Interviewer: The target is an acyltransferase from Alphaproteobacteria: MRGKLLFFLGAFANGSGSKIVFGRGLRMINSKALKLGERVNFGVMARLECYGQNDAPETLISIGSGTSFGDYCHIGSTTGVKIGRNVLGGSNILIVDHNHGSPSSDLKNKISLEPRNRPLSSKGPITINDNVWIGDNCVILSGVEIGEGAIIAANSVVTSDVAPFELFIKR

The starting antibody Fv, with its heavy chain (HC) and light chain (LC) each numbered sequentially, is: VH: QVQLVQSGAEVRKPGASVKVSCKASGDNFRTRRTSWVRQAPGQGLEWMGSILAIRGTTAYAQKFQGRVTITADESTSTAYMELSSLRSEDTAIYYCARALTVNPVLGSWGKGTLVTVSS VL: DIQMTQSPSTLSASIGDRVTITCRASEGIMWLLAWYQQKPGKAPKLLIYKADNLQSGAPSRFSGSGSGTDFTLTISSLQPDDFATYYCQQTYDRVSTFGGGTKLEIK

Backbone model:
């Protein structure tokens, strides 16, 4: 209980008067770059990780009011992740705007580096608009914009934009 | 290509209402927001509000809250902006504009509708 | 509503000059800023979206930068066609707002 209370105090550093709830085991990196609306909820073992300069007070993760995610969800940001209002996410969701090395270019030179030694790269920030529903075990990758009211079926990997109110299924 | 056709110029007296139309073609009317932006003579752009037609969901700038009503007719692909309780300072060109894609920036603009409010 | 402050309000410059225009948000808007160009008697035209993405068809001498609260539009070498009024717009919030505009005039 002591560790959970300390995490909540850290999570509320940028929030005011909000019903923000995290389950046990919350991990945060650079909480100053995190902006949370009212009534934001995460289940257990959430990871909210902002990978930016400590002396740059820019928001790297923004989550709108009423948004809820289940257990074991991970949001990692280098360029920016904006999640709108009233987004409903299941469990085991990964939202990352970066990876180690781009697979799309200079492949011969990149093969000589171990994955952990490759520099981080990003196709740009991620936007998840209001009222989006994201099923369990989804992966949302860099540069993606998900339109208002879209539905992302469970076990999807989202690598390109999703139109408003579209049902996205990628098996 | 997106095309936006706005209704013609209007003249009104103070206290009246005006309703401007904007017919859209060339994009998905239902799932892209239509915004209304005005510009008084010699002044800057003022964002008034927007609508997403599929749900009828609106947002209004606080300055216009209570006086502006934005609606959409999906059957004609037409958005409407109605401004009530007109004053002389409401004299302006009223633009409709359409979101680029899922991005809410205004990629396509109508030619504008001049509304003149004079006593 | 988020206030957007542009400076300068008027700028005089010569053809060939490097021109910068700034826009400041009253609160952090991440990268969600657009730039528009407007010529007299015409509707505005999108130049830049998401702070630094040049719109298709816009000249490459235009560039944008910034994030958070401070943003800059740059014209690397001013051309006659660039004399216009420029507006920034935030799209971070559901209720969007424009800056007051910067009128770029021939010196």
């Amino acid at each position: 209980m002591r560790g959970k209370l300390l995490f909540f105090l850290g999570a509320f550093a940028n929030g005011s008067g909000s019903k923000i709830v995290f389950g046990r085991g919350l991990r945060m990196i650079n909480s100053k770059a995190l902006k949370l609306g009212e009534r934001v909820n995460f289940g257990v073992m959430a990871r909210l990780e902002c990978y930016g300069q400590n002396d740059a007070p820019e928001t790297l993760i923004s989550i709108g009011s009423g948004t809820s995610f289940g257990d074991y969800c991970h949001i990692g940001s280098t360029t920016g992740v904006k999640i709108g209002r009233n987004v409903l996410g299941g469990s085991n969701i990964l939202i990352v705007d970066h990876n180690h090395g781009s697979p799309s270019s200079d492949l011969k030179n990149k093969i000589s580096l171990e994955p952990r030694n490759r520099p981080l790269s990003s196709k740009g920030p991620i936007t998840i608009n209001d009222n989006v529903w994201i099923g369990d075990n989804c992966v949302i990758l860099s540069g993606v914009e998900i339109g208002e009211g879209a539905i992302i079926a469970a076990n999807s990997v989202v690598t390109s934009d999703v139109a408003p109110f579209e049902l996205f299924i990628k098996r | 290509q997106v095309q936006l056709v706005q209704s013609g110029a209007e003249v009104r007296k103070p206290g009246a209402s005006v309703k401007v139309s904007c017919k859209a073609s060339g994009d998905n009317f239902r799932t892209r927001r239509t915004s209304w932006v005005r510009q008084a003579p010699g002044q800057g752009l003022e964002w008034m509000g927007s609508i997403l037609a599929i749900r009828g969901t609106t947002a209004y700038a606080q300055k216009f809250q209570g006086r502006v009503t934005i609606t959409a007719d999906e059957s004609t692909s037409t958005a409407y902006m109605e401004l009530s309780s007109l004053r002389s300072e409401d004299t302006a060109i009223y633009y409709c504009a359409r979101a680029l894609t899922v991005n809410p920036v205004l990629g396509s603009w109508g030619k504008g509708t001049l509304v003149t409010v004079s006593s | 509503d988020i206030q957007m402050t542009q400076s300068p309000s008027t700028l005089s410059a010569s053809i060939g000059d490097r021109v910068t225009i700034t826009c400041r948000a009253s609160e952090g808007i991440m990268w969600l800023l657009a730039w528009y160009q407007q010529k007299p008697g015409k509707a505005p035209k999108l130049l830049i979206y998401k702070a630094d993405n040049l719109q298709s068809g816009a000249p490459s001498r235009f560039s944008g930068s910034g994030s958070g609260t401070d943003f800059t539009l740059t014209i690397s070498s001013l051309q006659p066609d660039d004399f216009a009024t420029y507006y920034c717009q935030q799209t971070y919030d559901r209720v969007s707002t424009f800056g007051g505009g910067t009128k770029l005039e021939i010196k």

Designer: All structures and binding changes here are computed predictions, not experimental observations.

Interviewer: Take LC glycine 28 to phenylalanine. Which binds more strongly, this variant or the starting template?

Designer: The template is predicted to. LC Gly28 only grazes target Lys35, whereas the new ring rests against target Glu58, and HC Asn103 gains a backbone hydrogen bond to target Glu145. Those gains don't explain the decline. Perhaps this CDR-L1 position needs glycine's backbone freedom.

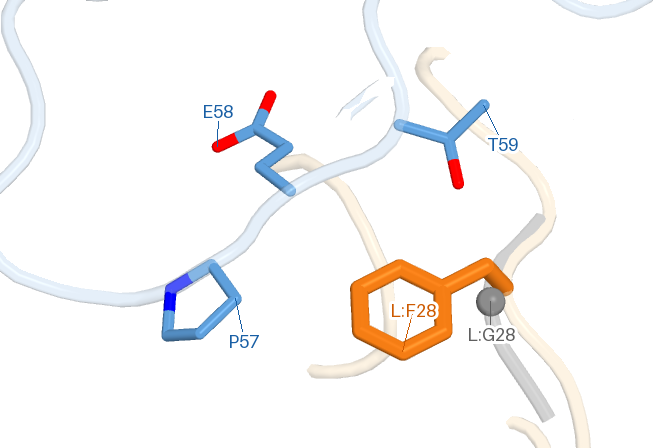
LC glycine 28 to phenylalanine near target Pro57, Glu58 and Thr59, with the old side chain gray, the new one orange and target residues blue. Only one of the repeated predictions is pictured each time, with dashes for its possible hydrogen bonds; the description keeps to bonds found in a majority of the models.

Interviewer: What does HC threonine 31 to proline do to complex formation?

Designer: It is predicted to leave it unaffected. Either residue in this CDR-H1 position just brushes target Pro164, so there seems little to lose. Elsewhere, LC Arg94 comes to lie against target Arg85. The template stays.

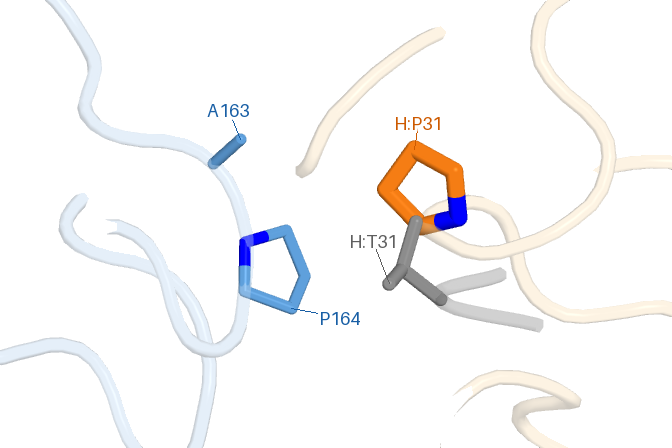
HC threonine 31 to proline, with target Ala163 and Pro164.

Interviewer: Does LC tyrosine 92 to leucine leave binding unchanged?

Designer: No, predicted binding goes down, so we keep tyrosine. From CDR-L3, it hydrogen-bonds to target Ser62, packs against target Lys82 and makes a backbone hydrogen bond to that lysine. Leucine retains only the packing. It may be that a purely nonpolar replacement suits this polar patch poorly when nothing offsets the lost bonds.

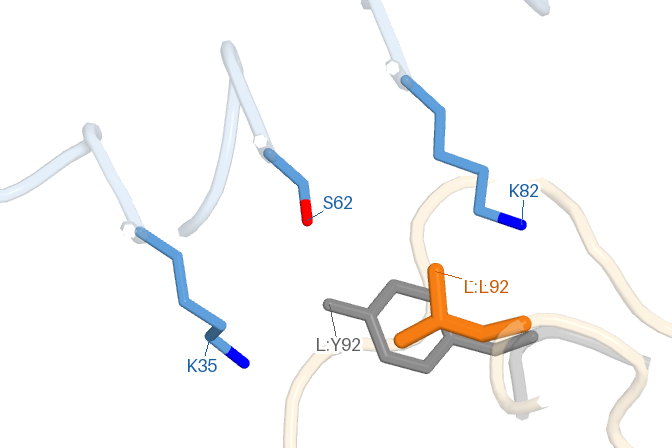
LC tyrosine 92 to leucine, with target Lys35, Ser62 and Lys82.

Interviewer: Is HC valine 102 to arginine tolerated without loss of affinity?

Designer: No, some predicted affinity is lost. The CDR-H3 valine nestles against target Glu145, Gly147 and Pro164. Arginine keeps Glu145, reaches Asp161 and makes a backbone hydrogen bond to Asn129, but gives up Gly147 and Pro164. It forms no salt bridge with either acid, so I infer that a compact, nonpolar fit is worth more here. Valine stays.

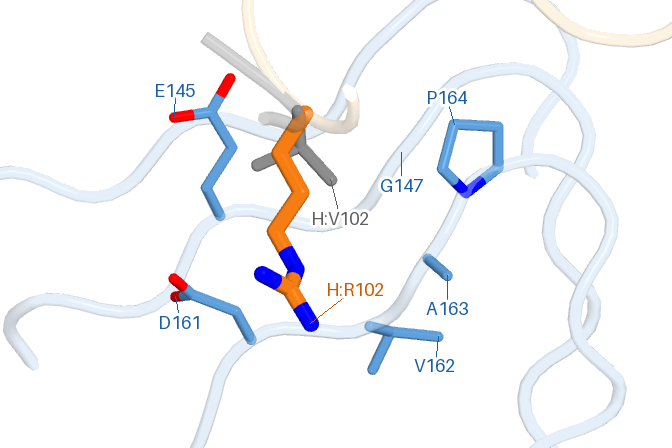
HC valine 102 to arginine, with target Glu145, Gly147 and Asp161 through Pro164.

Interviewer: Does LC lysine 50 to tyrosine do anything to binding?

Designer: Yes, it is predicted to weaken it greatly. This CDR-L2 lysine forms a salt bridge with target Glu145, which an uncharged tyrosine cannot reproduce. The variant has no reliable docked arrangement, so its contacts can't be described.

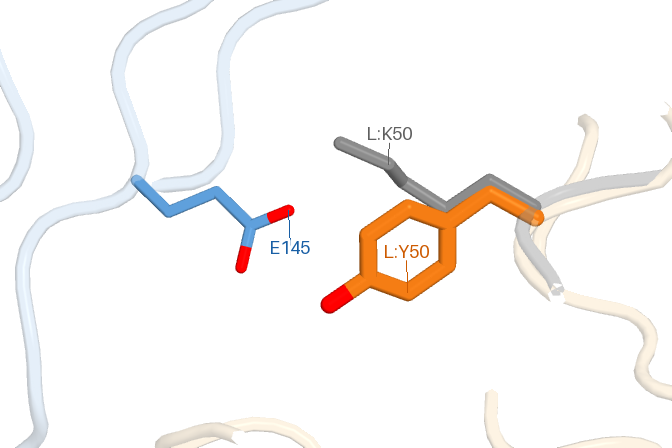
LC lysine 50 to tyrosine near target Glu145, with the variant overlaid on the template's pose.

Interviewer: How does LC lysine 50 to glycine affect the thermodynamic favourability of binding?

Designer: The computed favourability falls sharply, and again the placement is uncertain. Glycine removes the side chain that pairs with target Glu145 and adds nothing that could clash, so tyrosine's bulk is unlikely to be the whole problem.

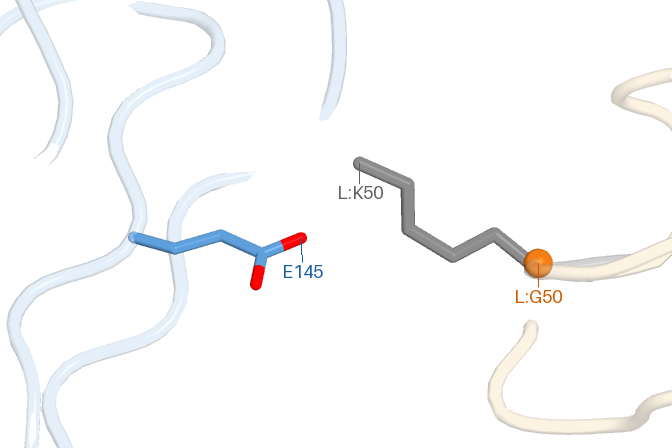
LC lysine 50 to glycine near target Glu145, with the variant overlaid on the template's pose.

Interviewer: How does LC lysine 50 to methionine rank against the template?

Designer: The template is expected to bind far more strongly, and this variant also lacks a trustworthy pose. Methionine resembles lysine in length and flexibility but carries no charge. All three replacements remove the positive charge facing target Glu145, which points to the salt bridge as an anchor. Lysine stays.

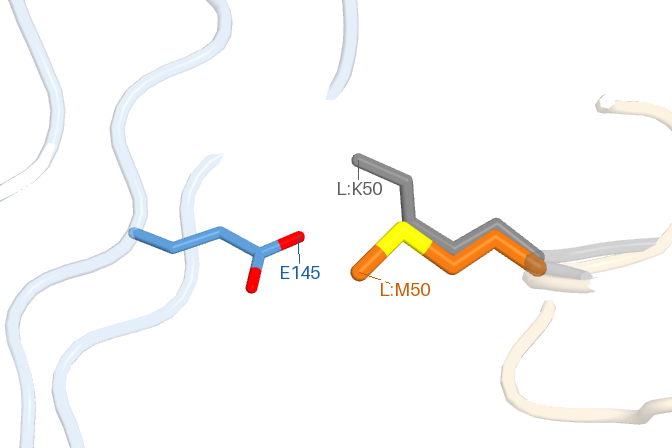
LC lysine 50 to methionine near target Glu145, with the variant overlaid on the template's pose.

Interviewer: What happens to complex formation with LC leucine 32 to tryptophan?

Designer: It is predicted to be strongly disfavoured, so leucine remains. That CDR-L1 side chain sits against target Lys82, as do LC Met30, Trp31 and Tyr92. A large indole may not fit such crowded surroundings, though without a dependable pose for the variant that is only an inference.

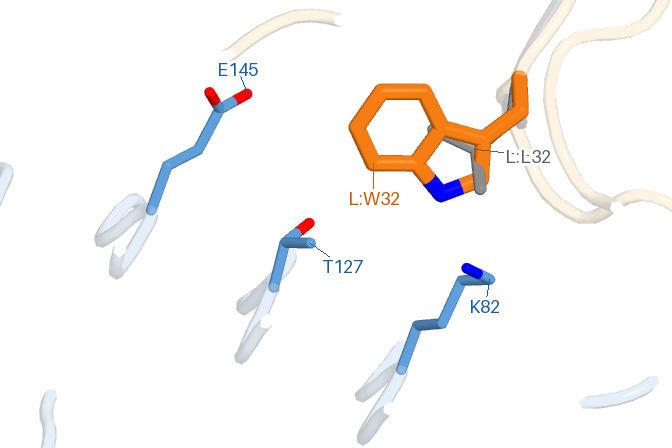
LC leucine 32 to tryptophan, with target Lys82, Thr127 and Glu145.

Interviewer: Is binding unchanged by LC arginine 94 to methionine?

Designer: Yes, essentially unchanged in the prediction. The CDR-L3 arginine lies near target Arg85, positive beside positive. Methionine removes that pairing but only skims target Arg85 and Asp130. Any repulsion is presumably mild, and the template keeps its arginine.

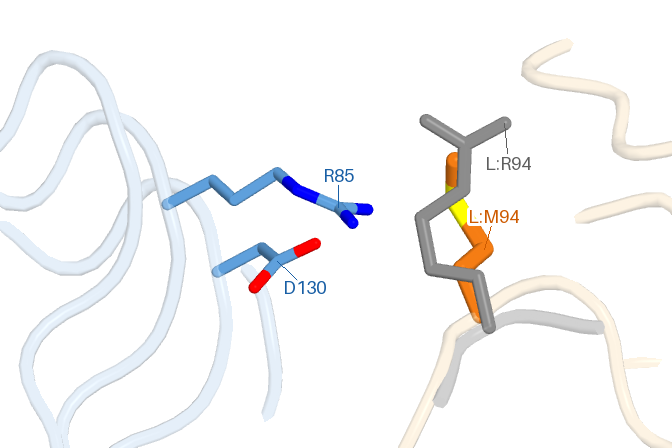
LC arginine 94 to methionine, with target Arg85 and Asp130.

Interviewer: Can the design take LC tryptophan 31 to histidine without losing affinity?

Designer: Yes, modelled affinity is about level. The CDR-L1 tryptophan covers target Gly80, Val81, Lys82 and Pro125, while the smaller histidine keeps just Pro125. However, LC Met30 picks up target Gly80 and Val81, and HC Val102 reaches target Asp161, which may compensate. With no net gain, tryptophan stays.

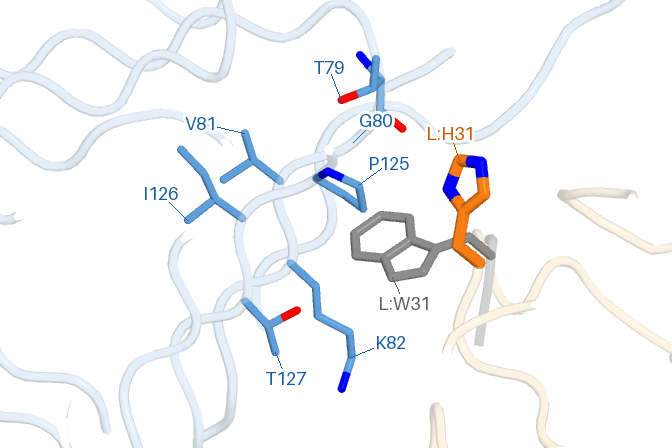
LC tryptophan 31 to histidine, with target Thr79 through Lys82 and Pro125 through Thr127.

Interviewer: Does LC tyrosine 92 to lysine have any effect on binding?

Designer: Not really, it is predicted to be neutral, and the template stands. Lysine loses both of tyrosine's hydrogen bonds and hardly meets target Lys82. Meanwhile, LC Arg94 gains a salt bridge with target Asp130, and HC Asn103 a backbone hydrogen bond to target Glu145. The leucine variant shows neither gain, which could account for the difference. Tyrosine's bonds look useful but replaceable.

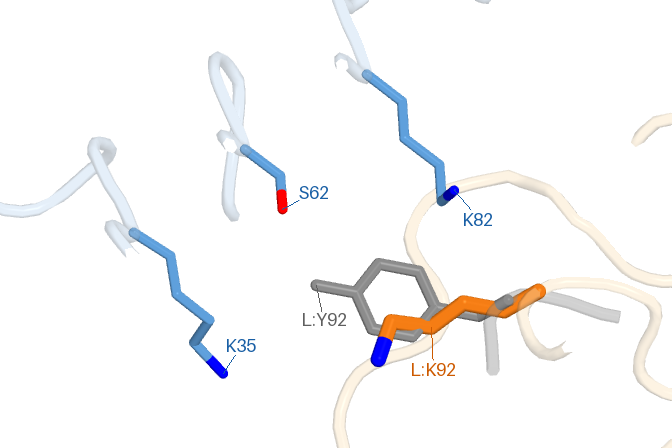
LC tyrosine 92 to lysine, with target Lys35, Ser62 and Lys82.

Interviewer: What does HC valine 105 to threonine do to the favourability of binding?

Designer: It goes up in the prediction, and this variant becomes the template. Neither residue makes lasting contact with the target, so the contacts offer no explanation. Threonine keeps valine's branched shape while replacing a methyl with a hydroxyl, which might suit the solvent exposure or conformation of CDR-H3.

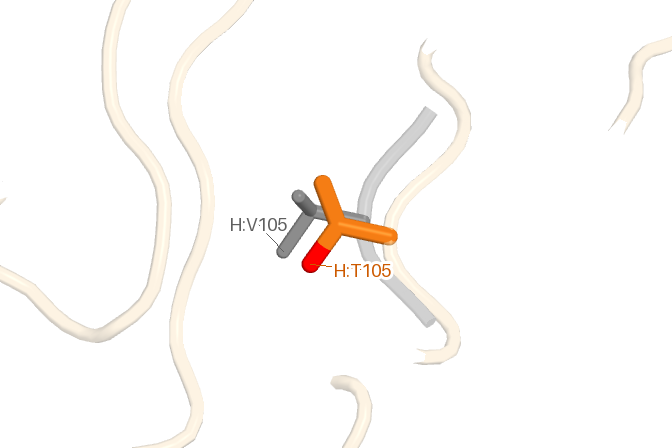
HC valine 105 to threonine, with no target residue close enough to draw.

Interviewer: Rank HC isoleucine 54 to valine against that new template. Which binds more strongly?

Designer: Neither, their predicted binding looks equivalent. Both side chains press on target Phe165 from CDR-H2. Valine is one carbon shorter but apparently still offers the ring enough nonpolar surface. Isoleucine is retained.

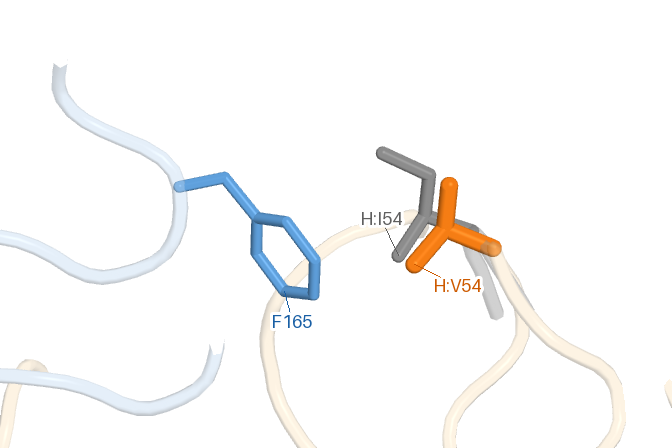
HC isoleucine 54 to valine, with target Phe165.

Interviewer: How does complex formation respond to LC methionine 30 to threonine?

Designer: It is predicted to be disfavoured. Methionine stretches from CDR-L1 across target Thr59, Leu60, Ser62 and Lys82, whereas threonine holds no stable contact. HC Val102 also loses target Gly147, LC Trp31 loses target Ile126, and HC Thr31 shifts from target Phe165 to Pro164. A short, polar side chain probably cannot span this surface, so methionine stays.

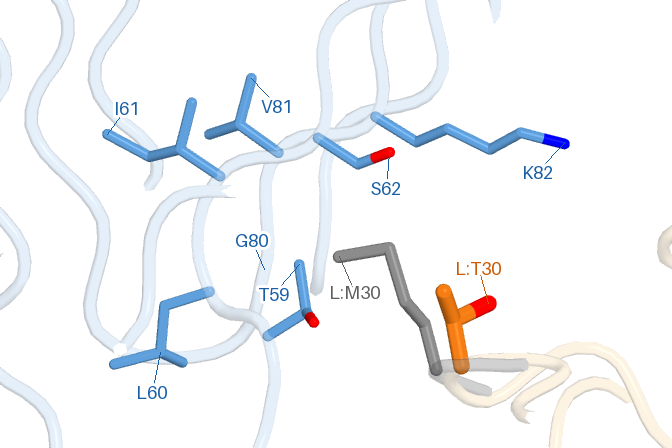
LC methionine 30 to threonine, with target Thr59 through Ser62 and Gly80 through Lys82.

Interviewer: Does HC arginine 55 to glycine leave binding as it is?

Designer: No, predicted binding goes up, and the edit joins HC Thr105 in the template. The CDR-H2 arginine lies against target Phe165. Glycine scarcely reaches that ring, and HC Thr31 loses it too. In exchange, HC Leu52 gains packing against target Pro164, and HC Thr57 hydrogen-bonds to target Glu148. Removing the long side chain may let the loop settle more favourably.

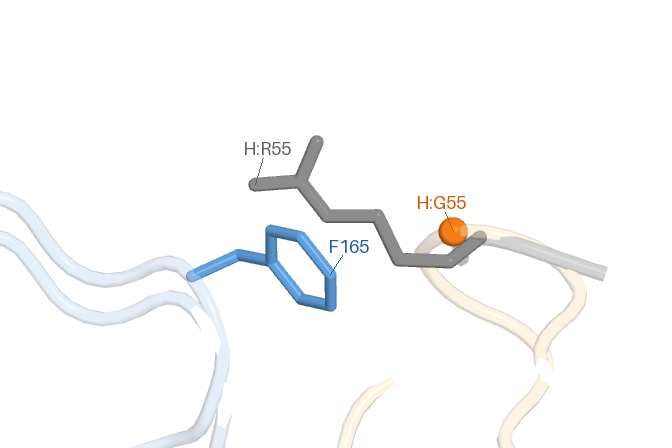
HC arginine 55 to glycine near target Phe165, with the arginine-bearing binder overlaid on the variant's pose.

Interviewer: Is LC arginine 94 to lysine tolerated without loss of affinity?

Designer: Yes, expected affinity is about the same, so the edit isn't adopted. Lysine no longer sits close to target Arg85 and only brushes target Asp130, while LC Tyr92 gains a hydrogen bond to target Lys35. As with methionine, easing the like-charge pairing seems to matter little.

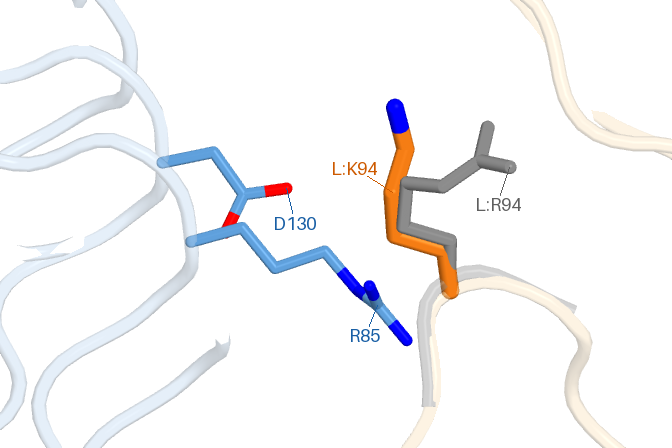
LC arginine 94 to lysine, with target Arg85 and Asp130.

Interviewer: Which design is best overall?

Designer: The one carrying HC valine 105 to threonine and HC arginine 55 to glycine. It is predicted to bind better than the start, with a confidently modelled interface. Its sequence is: VH: QVQLVQSGAEVRKPGASVKVSCKASGDNFRTRRTSWVRQAPGQGLEWMGSILAIGGTTAYAQKFQGRVTITADESTSTAYMELSSLRSEDTAIYYCARALTVNPTLGSWGKGTLVTVSS VL: DIQMTQSPSTLSASIGDRVTITCRASEGIMWLLAWYQQKPGKAPKLLIYKADNLQSGAPSRFSGSGSGTDFTLTISSLQPDDFATYYCQQTYDRVSTFGGGTKLEIK

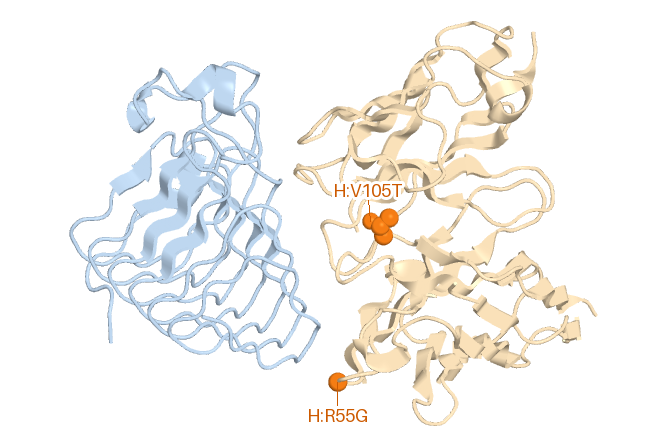
The whole final complex, with the target pale blue, the binder pale orange and the changed positions, HC 55 and 105, as orange spheres.

Interviewer: What does this target want from a binder?

Designer: Above all, the predictions favour a positive charge at LC 50 facing target Glu145, and a modest side chain like leucine at LC 32 against target Lys82. They also favour a long, nonpolar residue at LC 30, compact valine at HC 102, glycine at LC 28 and HC 55, and threonine at HC 105. Tyrosine suits LC 92, although lysine does about as well.

Target Phe165 is met by nonpolar HC Leu52 and Ile54, where valine can replace the isoleucine. Salt bridges from HC Arg33 to target Glu148 and LC Glu27 to target Lys35 persist, but their importance is untested. HC 31, LC 31 and LC 94 tolerate the replacements tried.

The predictions argue against neutralising LC 50, putting large aromatic rings at LC 28 or 32, shortening LC 30, or placing leucine at LC 92 or arginine at HC 102.